Side-chain preferences in a nanobody designed against SKP2A

The target is the putative F-box protein SKP2A from flowering plants (Mesangiospermae), possibly a single domain of it: MNSLVQSLAPKFTKLQVLSLRQDRPQLEDIAVETVATLCHDLRDLDLSKSFRLTDCSLYSLANGCPRLTKLNISGCSAFSDSALAYLTSYCRNLKSLNLCGCVRAATDRALQAIAYNCSQLQTLNLGWCEDISDNGVTSLASGCPDLRALDLCGCVLITGFDFDDVAEALLLEDVFALTLV

The starting binder is a nanobody (VHH): QVKLEESGGGLVQAGGSLRLSCAASERLDNFYVTAWFRQAPGAEREFVAVIYNRRGSTYYADSVKGRFTISRDNAKVTVYLQMNNLKREDTAVYFCAVSRRRLGFRRARAYDYWGQGTQVTVSS

Predicted structure:
């Protein structure tokens, strides 16, 4: 996979959609760095289940692919919330973000960064991100006016007890994929 | 045809106080939120404070938390911004705005109607 990506990326520098999903992912940072360095028009990127990727991949994507509108990093368990916050500060056009299972990256701090940087966000998957609390949901609701799909399946710290006016607004919008414990 | 009219701006010394008012032409309950934004010269409008009209919950930008208080008087159809311990960086045109949207109160684009603004100038 890594060598194939490195050999093909120079040939497809106008690529907008890339899926690197594998049943047995062996994708490493060098492949992502190569794509980010050469494919600056990338809008949709699927890196799901690539558990060997580190923060270096997010830094590379932030610097090289600021036009990203859809990013799937579900199952990428090595990313930190700091690197995710860095990514969102450059990839401000994100409309869809899948962080399912990204337990280290998907924290209330990261949700605050998403809410600050990604005002066009429509879809966010936070499934099985056990550290997300009601405060993170409040931050998200305050900064993302277009949010219409939010997955909170398995977010065991979400109680709804601390939901205030803005967090409760998610119940009154056309949010159709809300799952609570 | 919603009309919002800000007042109470002016020149004040650092450490001083001002109270801004925003009079609305129709009931505040017709809108989900009322907010204050400000715009310094050469900058974009930035969020200052919001009040949810139904239950009265309030939220503030970090830069003004503890110094500014948003409040409302439903009988007078007016929202206030009490600004204490003013600093030079608070100098801006202050706008009130209302929204029928429930999400994104920090974003200027979420607001449907805006006042003309009132100048606040903080001198040393």
């Amino acid at each position: 996979m890594n060598s194939l990506v490195q050999s093909l990326a120079p040939k497809f520098t106008k690529l907008q959609v890339l899926s690197l999903r594998q049943d047995r992912p062996q994708l490493e940072d060098i492949a992502v760095e190569t794509v980010a360095t050469l494919c600056h028009d990338l809008r949709d990127l699927d890196l799901s289940k690539s558990f060997r990727l580190t923060d270096c991949s997010l830094y590379s994507l932030a610097n090289g692919c600021p036009r990203l509108t859809k990013l799937n990093i579900s199952g990428c368990s090595a990313f930190s919330d700091s690197a995710l916050a860095y990514l969102t500060s450059y990839c401000r056009n994100l409309k869809s973000l899948n962080l399912c299972g990204c337990v280290r990256a998907a924290t209330d701090r990261a949700l605050q960064a998403i809410a600050y940087n990604c005002s066009q966000l429509q879809t966010l998957n936070l499934g099985w991100c056990e550290d997300i609390s009601d405060n993170g949901v409040t931050s998200l609701a305050s900064g993302c006016p277009d949010l219409r799909a939010l997955d909170l399946c398995g977010c065991v710290l979400i109680t709804g007890f601390d939901f205030d006016d803005v967090a409760e607004a998610l119940l009154l919008e056309d949010v159709f994929a809300l799952t609570l414990v | 045809q919603v009309k919002l009219e800000e007042s109470g701006g002016g020149l004040v010394q650092a450490g001083g106080s001002l109270r801004l008012s925003c009079a609305a032409s129709e009931r505040l309950d017709n809108f989900y939120v009322t907010a204050w934004f400000r715009q310094a010269p050469g900058a974009e409008r930035e969020f200052v404070a919001v009040i949810y009209n139904r239950r009265g919950s309030t939220y503030y930008a970090d830069s003004v938390k503890g110094r500014f208080t948003i409040s409302r008087d439903n009988a007078k159809v007016t929202v206030y911004l009490q600004m204490n311990n003013l600093k030079r960086e608070d100098t801006a045109v202050y706008f009130c705005a209302v929204s029928r949207r429930r999400l994104g109160f920090r974003r200027a684009r979420a607001y449907d109607y805006w006042g003309q603004g009132t100048q606040v100038t903080v001198s040393s």

The site spans helical stretches of the target around A115, S142 and A169, together with the adjoining loops. In the starting model, the binder's CDR2 faces an acidic patch around target D165, while its CDR3 runs across target A141 to D146. Residues are numbered sequentially along each chain, without an antibody numbering scheme. All structures and outcomes here come from computation, and none reflects a measured affinity.

The first round makes the mutation R109→Y in CDR3, where the arginine forms a salt bridge with target D146 and a hydrogen bond to the backbone of target S119. The mutation is predicted to be very harmful. The binder can no longer be placed reliably, which suggests that the charge pairing helps to position the loop.

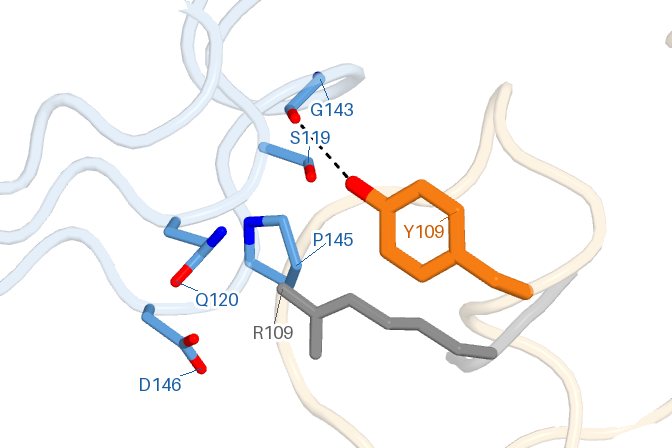
R109→Y beside target S119 and D146, with the old side chain in gray, the new one in orange and target residues in blue. Each close-up shows one of several predicted models, with close polar atoms joined by dashes; the description keeps to bonds found in a majority of the models.

R106→M alters a CDR3 arginine that rests against target S142 and hydrogen-bonds to it, partly backbone to backbone. This is predicted to be helpful, and M106 is carried forward. Methionine keeps the backbone bond and lies against target S142 and G143, although binder F105 loses touch with target V166. A flexible, nonpolar side chain may suit this uncharged patch better.

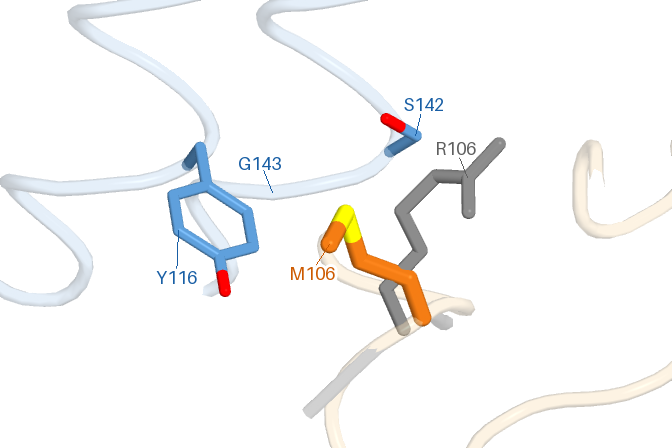
R106→M with target Y116, S142 and G143.

Binder R107 hydrogen-bonds to the target backbone at A115, Y116 and G143 and leans on S119 and P145. Against the best design so far, R107→K is predicted to be harmless, but it brings no gain and is not kept. Lysine still bonds to target A115 and G143, while the Y116 and P145 contacts go. A long, positive hydrogen-bond donor seems sufficient here.

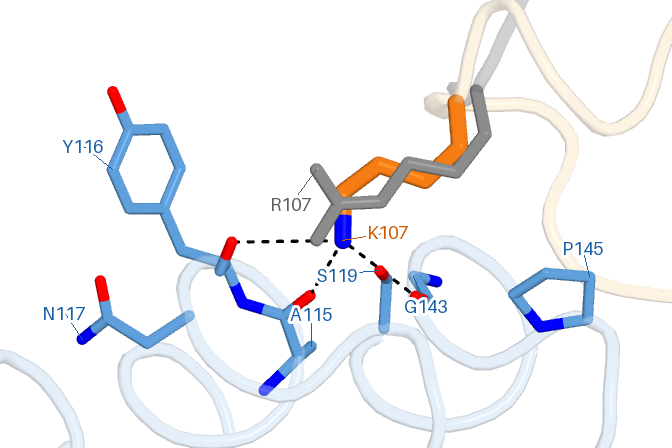
R107→K among target A115, Y116, S119 and G143.

The next round, F105→W, enlarges a CDR3 ring that sits on target S142, with which the residue also shares a backbone hydrogen bond. The larger ring is predicted to be helpful, so W105 joins M106. Its contacts match those of phenylalanine and do not explain the gain, though an indole may cover the same surface more fully.

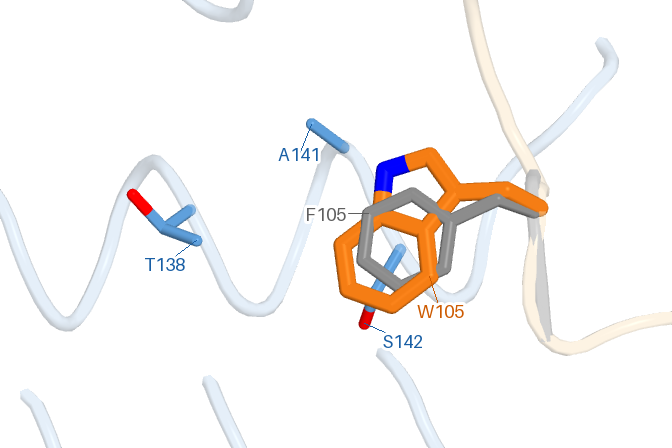
F105→W near target T138, A141 and S142.

In CDR3, R102 lies along target A169, L172 and E173, holding E173 through a salt bridge and a backbone hydrogen bond. Shortening it with R102→S is predicted to be harmless, and with nothing gained the arginine stays. Serine hydrogen-bonds to target E173 and the A169 backbone. These bonds may offset the loss of the salt bridge, and of another between binder R101 and target D146.

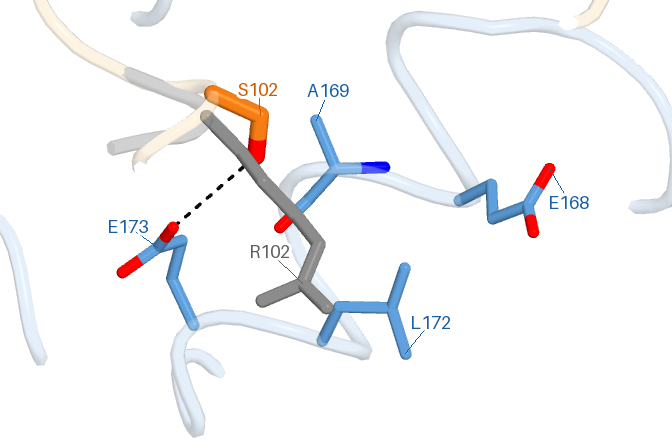
R102→S alongside target A169, L172 and E173.

W105→R puts a positive charge in place of the binder ring that covers target S142. The change is predicted to be severely harmful, and no dependable model of the complex emerges. Arginine is also large, so the position probably needs nonpolar or aromatic surface as well as bulk.

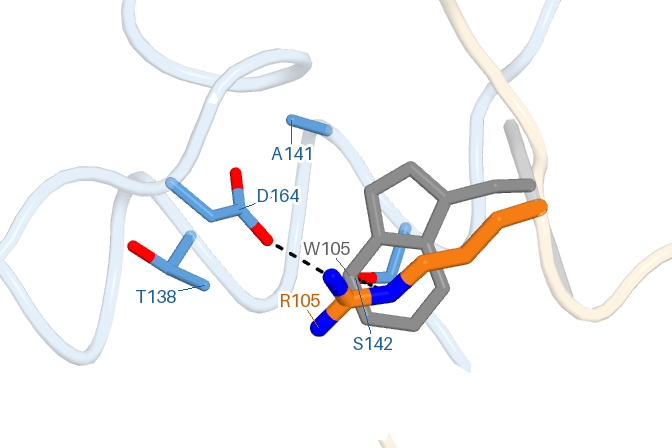
W105→R with target T138, A141, S142 and D164.

V33→M lengthens a CDR1 residue that has no lasting contact with the target. It is predicted to be helpful, and the best design so far now carries M33, W105 and M106. Methionine also stays off the target, but binder W105 gains contact with target T138 and V166, while binder R54 and R102 cease to pack against target E168 and E173, respectively. The benefit is probably indirect, perhaps through the way CDR3 is supported.

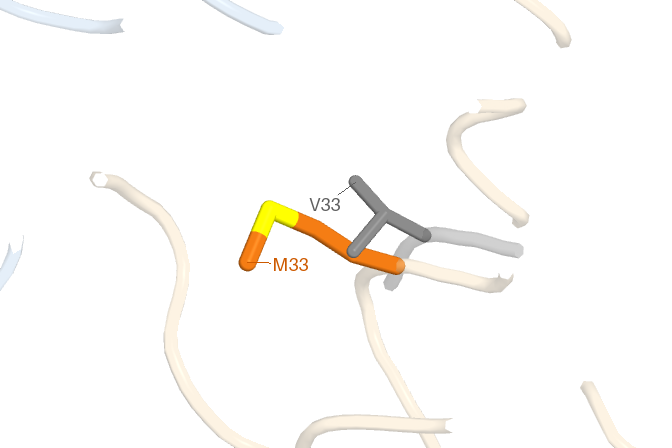
V33→M, with no target residue near enough to be drawn.

Binder W105 now lies against target T138, A141, S142 and V166 and retains its backbone bond to S142. Replacing it through W105→E is predicted to be very harmful. The binding arrangement becomes uncertain, as it does with arginine. Since both charges fare badly, the likely cause is the loss of a broad ring over a partly nonpolar surface.

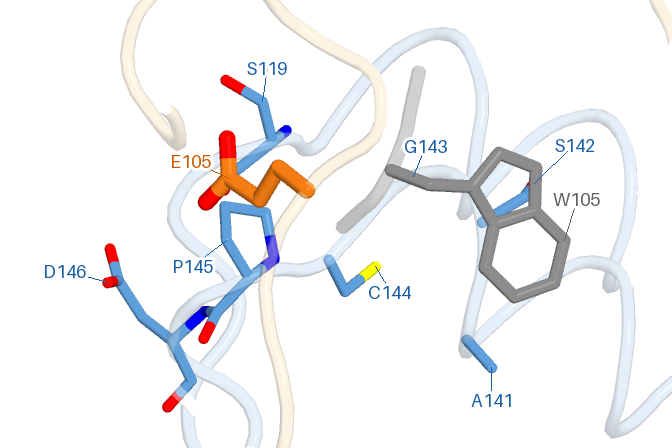
W105→E laid onto the earlier design's pose, near target A141, S142 and G143.

R107→S trims the binder side chain that reaches the backbone of target A115, Y116 and G143. This round is predicted to be harmful. Serine only grazes target S119, S142 and G143, and binder M106 loses its contacts with target Y116 and G143. Unlike lysine, serine appears too short to reach the backbone carbonyls.

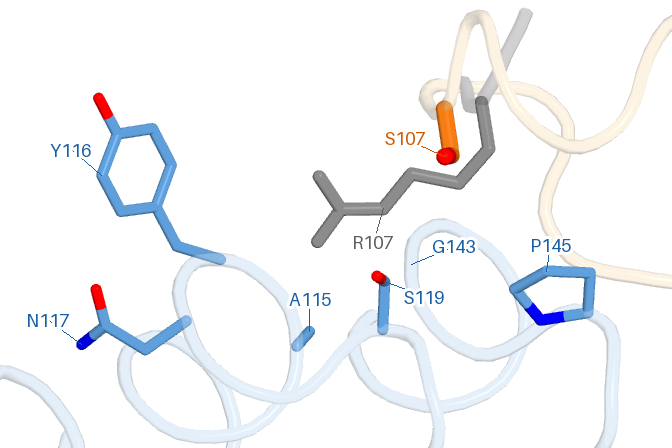
R107→S with target A115, Y116, S119 and G143.

In CDR2, Y59→N replaces a ring that at this stage rests on target T138 and V166. The prediction is that the mutation is harmful. Asparagine merely brushes T138 and no longer meets V166, probably because a small amide cannot cover their methyl groups as tyrosine does.

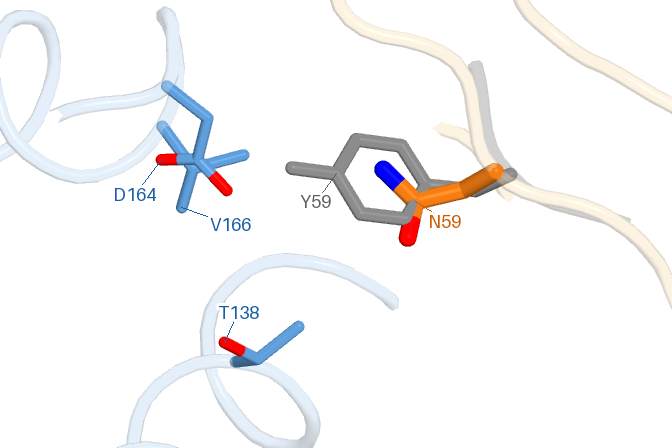
Y59→N beside target T138, D164 and V166.

Another CDR2 tyrosine sits against target D165, and the same substitution there, Y52→N, is predicted to be harmful. Asparagine still touches D165, and binder R55 gains a salt bridge to it, but the backbones of binder R55, G56 and S57 lose their hydrogen bonds to that aspartate. The ring may hold the loop in the shape that cradles the carboxylate.

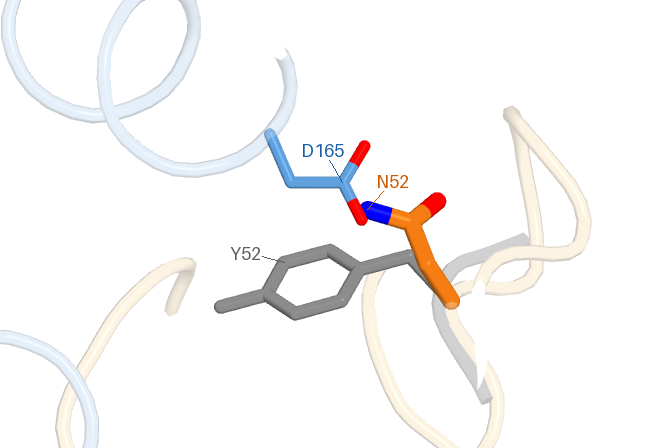
Y52→N next to target D165.

G104→Q adds a side chain to a CDR3 glycine whose backbone hydrogen-bonds to that of target A141. The addition is predicted to be highly harmful, leaving the binder without a trustworthy placement. Where the main chains come this close there may be no room for a side chain, or the loop may need backbone angles that favor glycine.

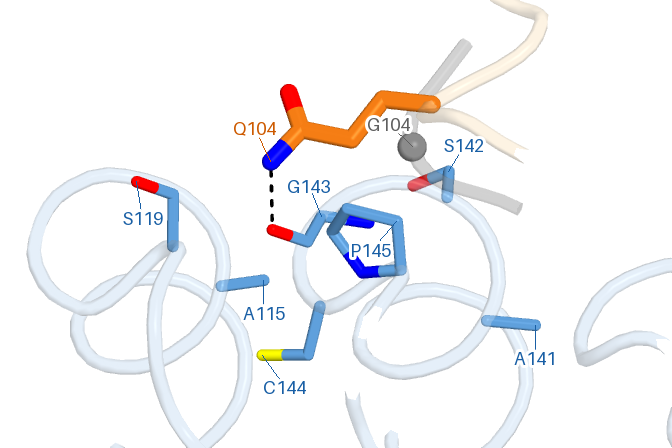
G104→Q among target A141, S142, G143 and P145.

G104→L places a nonpolar side chain on the same glycine, at its backbone link to target A141. This too is predicted to be very harmful. The complex again cannot be modelled with confidence, so the polarity of glutamine is unlikely to be the whole problem.

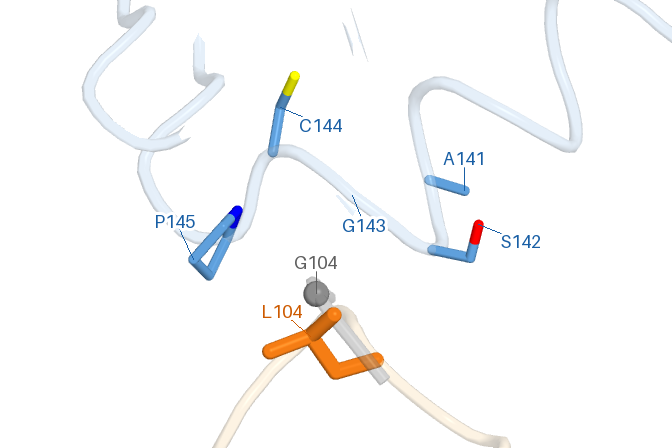
G104→L with target A141 through P145.

Binder R54, in CDR2, forms a salt bridge with target E168. The mutation R54→H is predicted to be harmless, though it is no improvement and is not adopted. Histidine hydrogen-bonds to the same glutamate, suggesting that a polar partner serves about as well as a full charge.

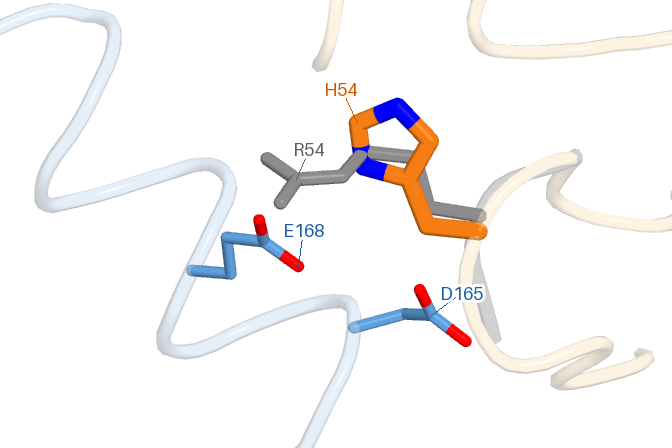
R54→H near target D165 and E168.

With G104→M, the binder glycine paired with the backbone of target A141 receives a flexible, unbranched side chain. The effect is predicted to be severely harmful, and no reliable binding geometry results. Glutamine, leucine and methionine together point to a constraint of space or backbone shape, although smaller replacements are untested.

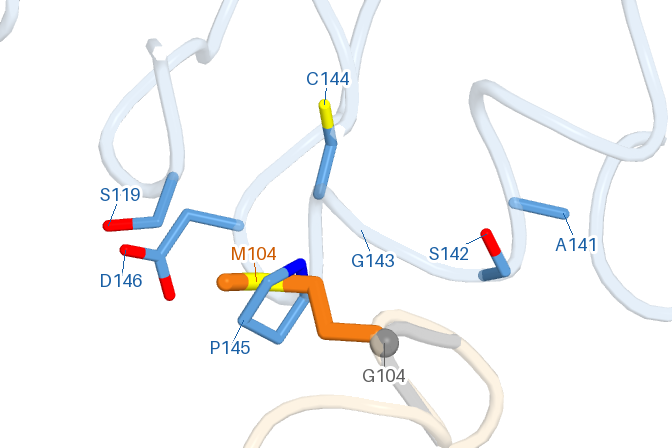
G104→M laid onto the earlier design's pose, near target A141 through D146.

R102→A cuts back a CDR3 arginine whose only steady contact in the best design so far is target A169. The truncation is predicted to be harmless, leaving the design about level, and R102 is retained. Alanine still meets A169, and binder Y32 picks up a contact with target L172. As with serine, the long charged side chain seems dispensable.

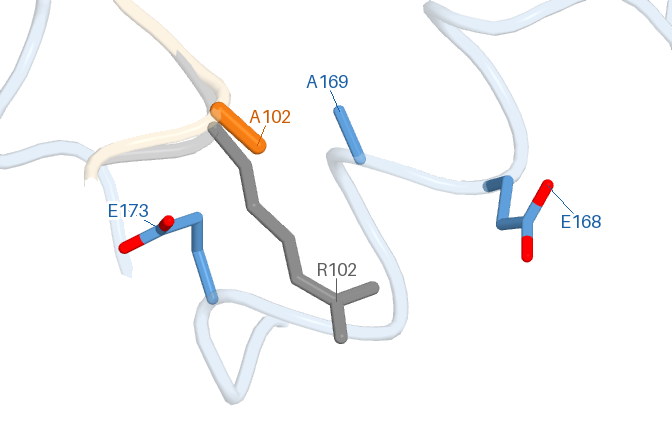
R102→A alongside target E168, A169 and E173.

Y59→D exchanges the CDR2 ring on target T138 and V166 for a short acid. It is predicted to be harmful. The aspartate contacts target F163 instead, as does binder S57, and binder G56 loses its backbone bond to target D165. Given the asparagine result, the missing ring is the simplest explanation, and repulsion from nearby target acids may add to it.

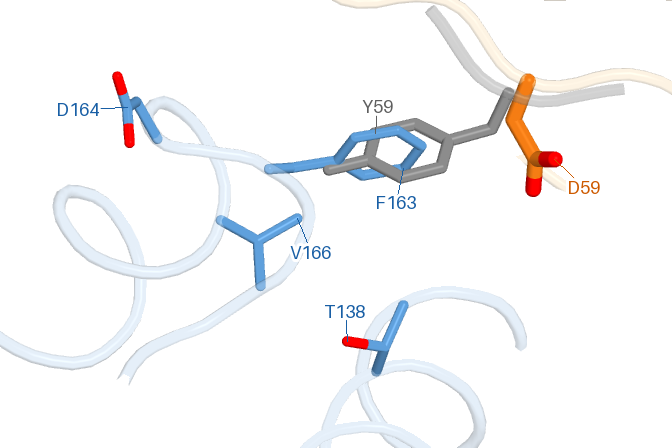
Y59→D with target T138, F163, D164 and V166.

R107→Y introduces a ring where the binder's arginine bonds to the backbone of target A115, Y116 and G143 and lies against S119, G143 and P145. This mutation is predicted to be very harmful. Tyrosine keeps the bonds to A115 and Y116 but loses the G143 bond and the P145 contact, and binder L103 parts from target A169. A rigid, neutral ring may shift the loop, though these contacts only partly explain so large a penalty.

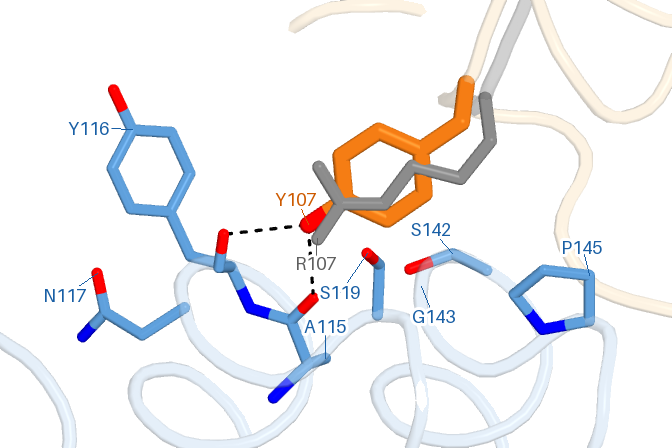
R107→Y among target A115, Y116, S119, G143 and P145.

The best design overall combines V33→M, F105→W and R106→M, and its confidently modelled interface is predicted to be far better than the starting one: QVKLEESGGGLVQAGGSLRLSCAASERLDNFYMTAWFRQAPGAEREFVAVIYNRRGSTYYADSVKGRFTISRDNAKVTVYLQMNNLKREDTAVYFCAVSRRRLGWMRARAYDYWGQGTQVTVSS

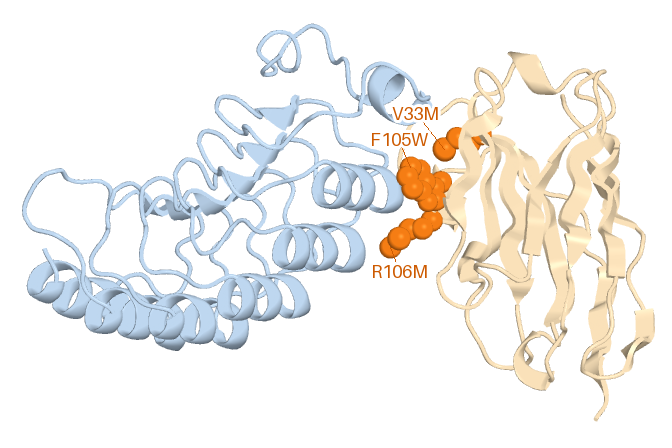
The whole final complex, with the target in pale blue, the binder in pale orange and the side chains that differ from the start as orange spheres.

Against this target, the predictions favor a CDR3 whose residues 104 to 106 pair closely with the backbone of target A141 and S142. They favor glycine at binder position 104, a large aromatic at 105 to cover target T138 and V166, and methionine over arginine at 106. Binder position 107 does best with a long, positive donor, arginine or lysine, directed at the target backbone around A115 and G143, while binder R109 supplies a counter-charge to target D146.

In CDR2, the predictions favor tyrosines at 52 and 59, with the loop's backbone hydrogen-bonded to target D165. Methionine is preferred to valine at binder position 33 despite making no steady contact, and positions 54 and 102 tolerate the replacements tried. The binder changes that the predictions advise against are a bulky side chain at 104, either charge at 105, a short or aromatic residue at 107, tyrosine at 109, and small polar residues in place of the CDR2 rings.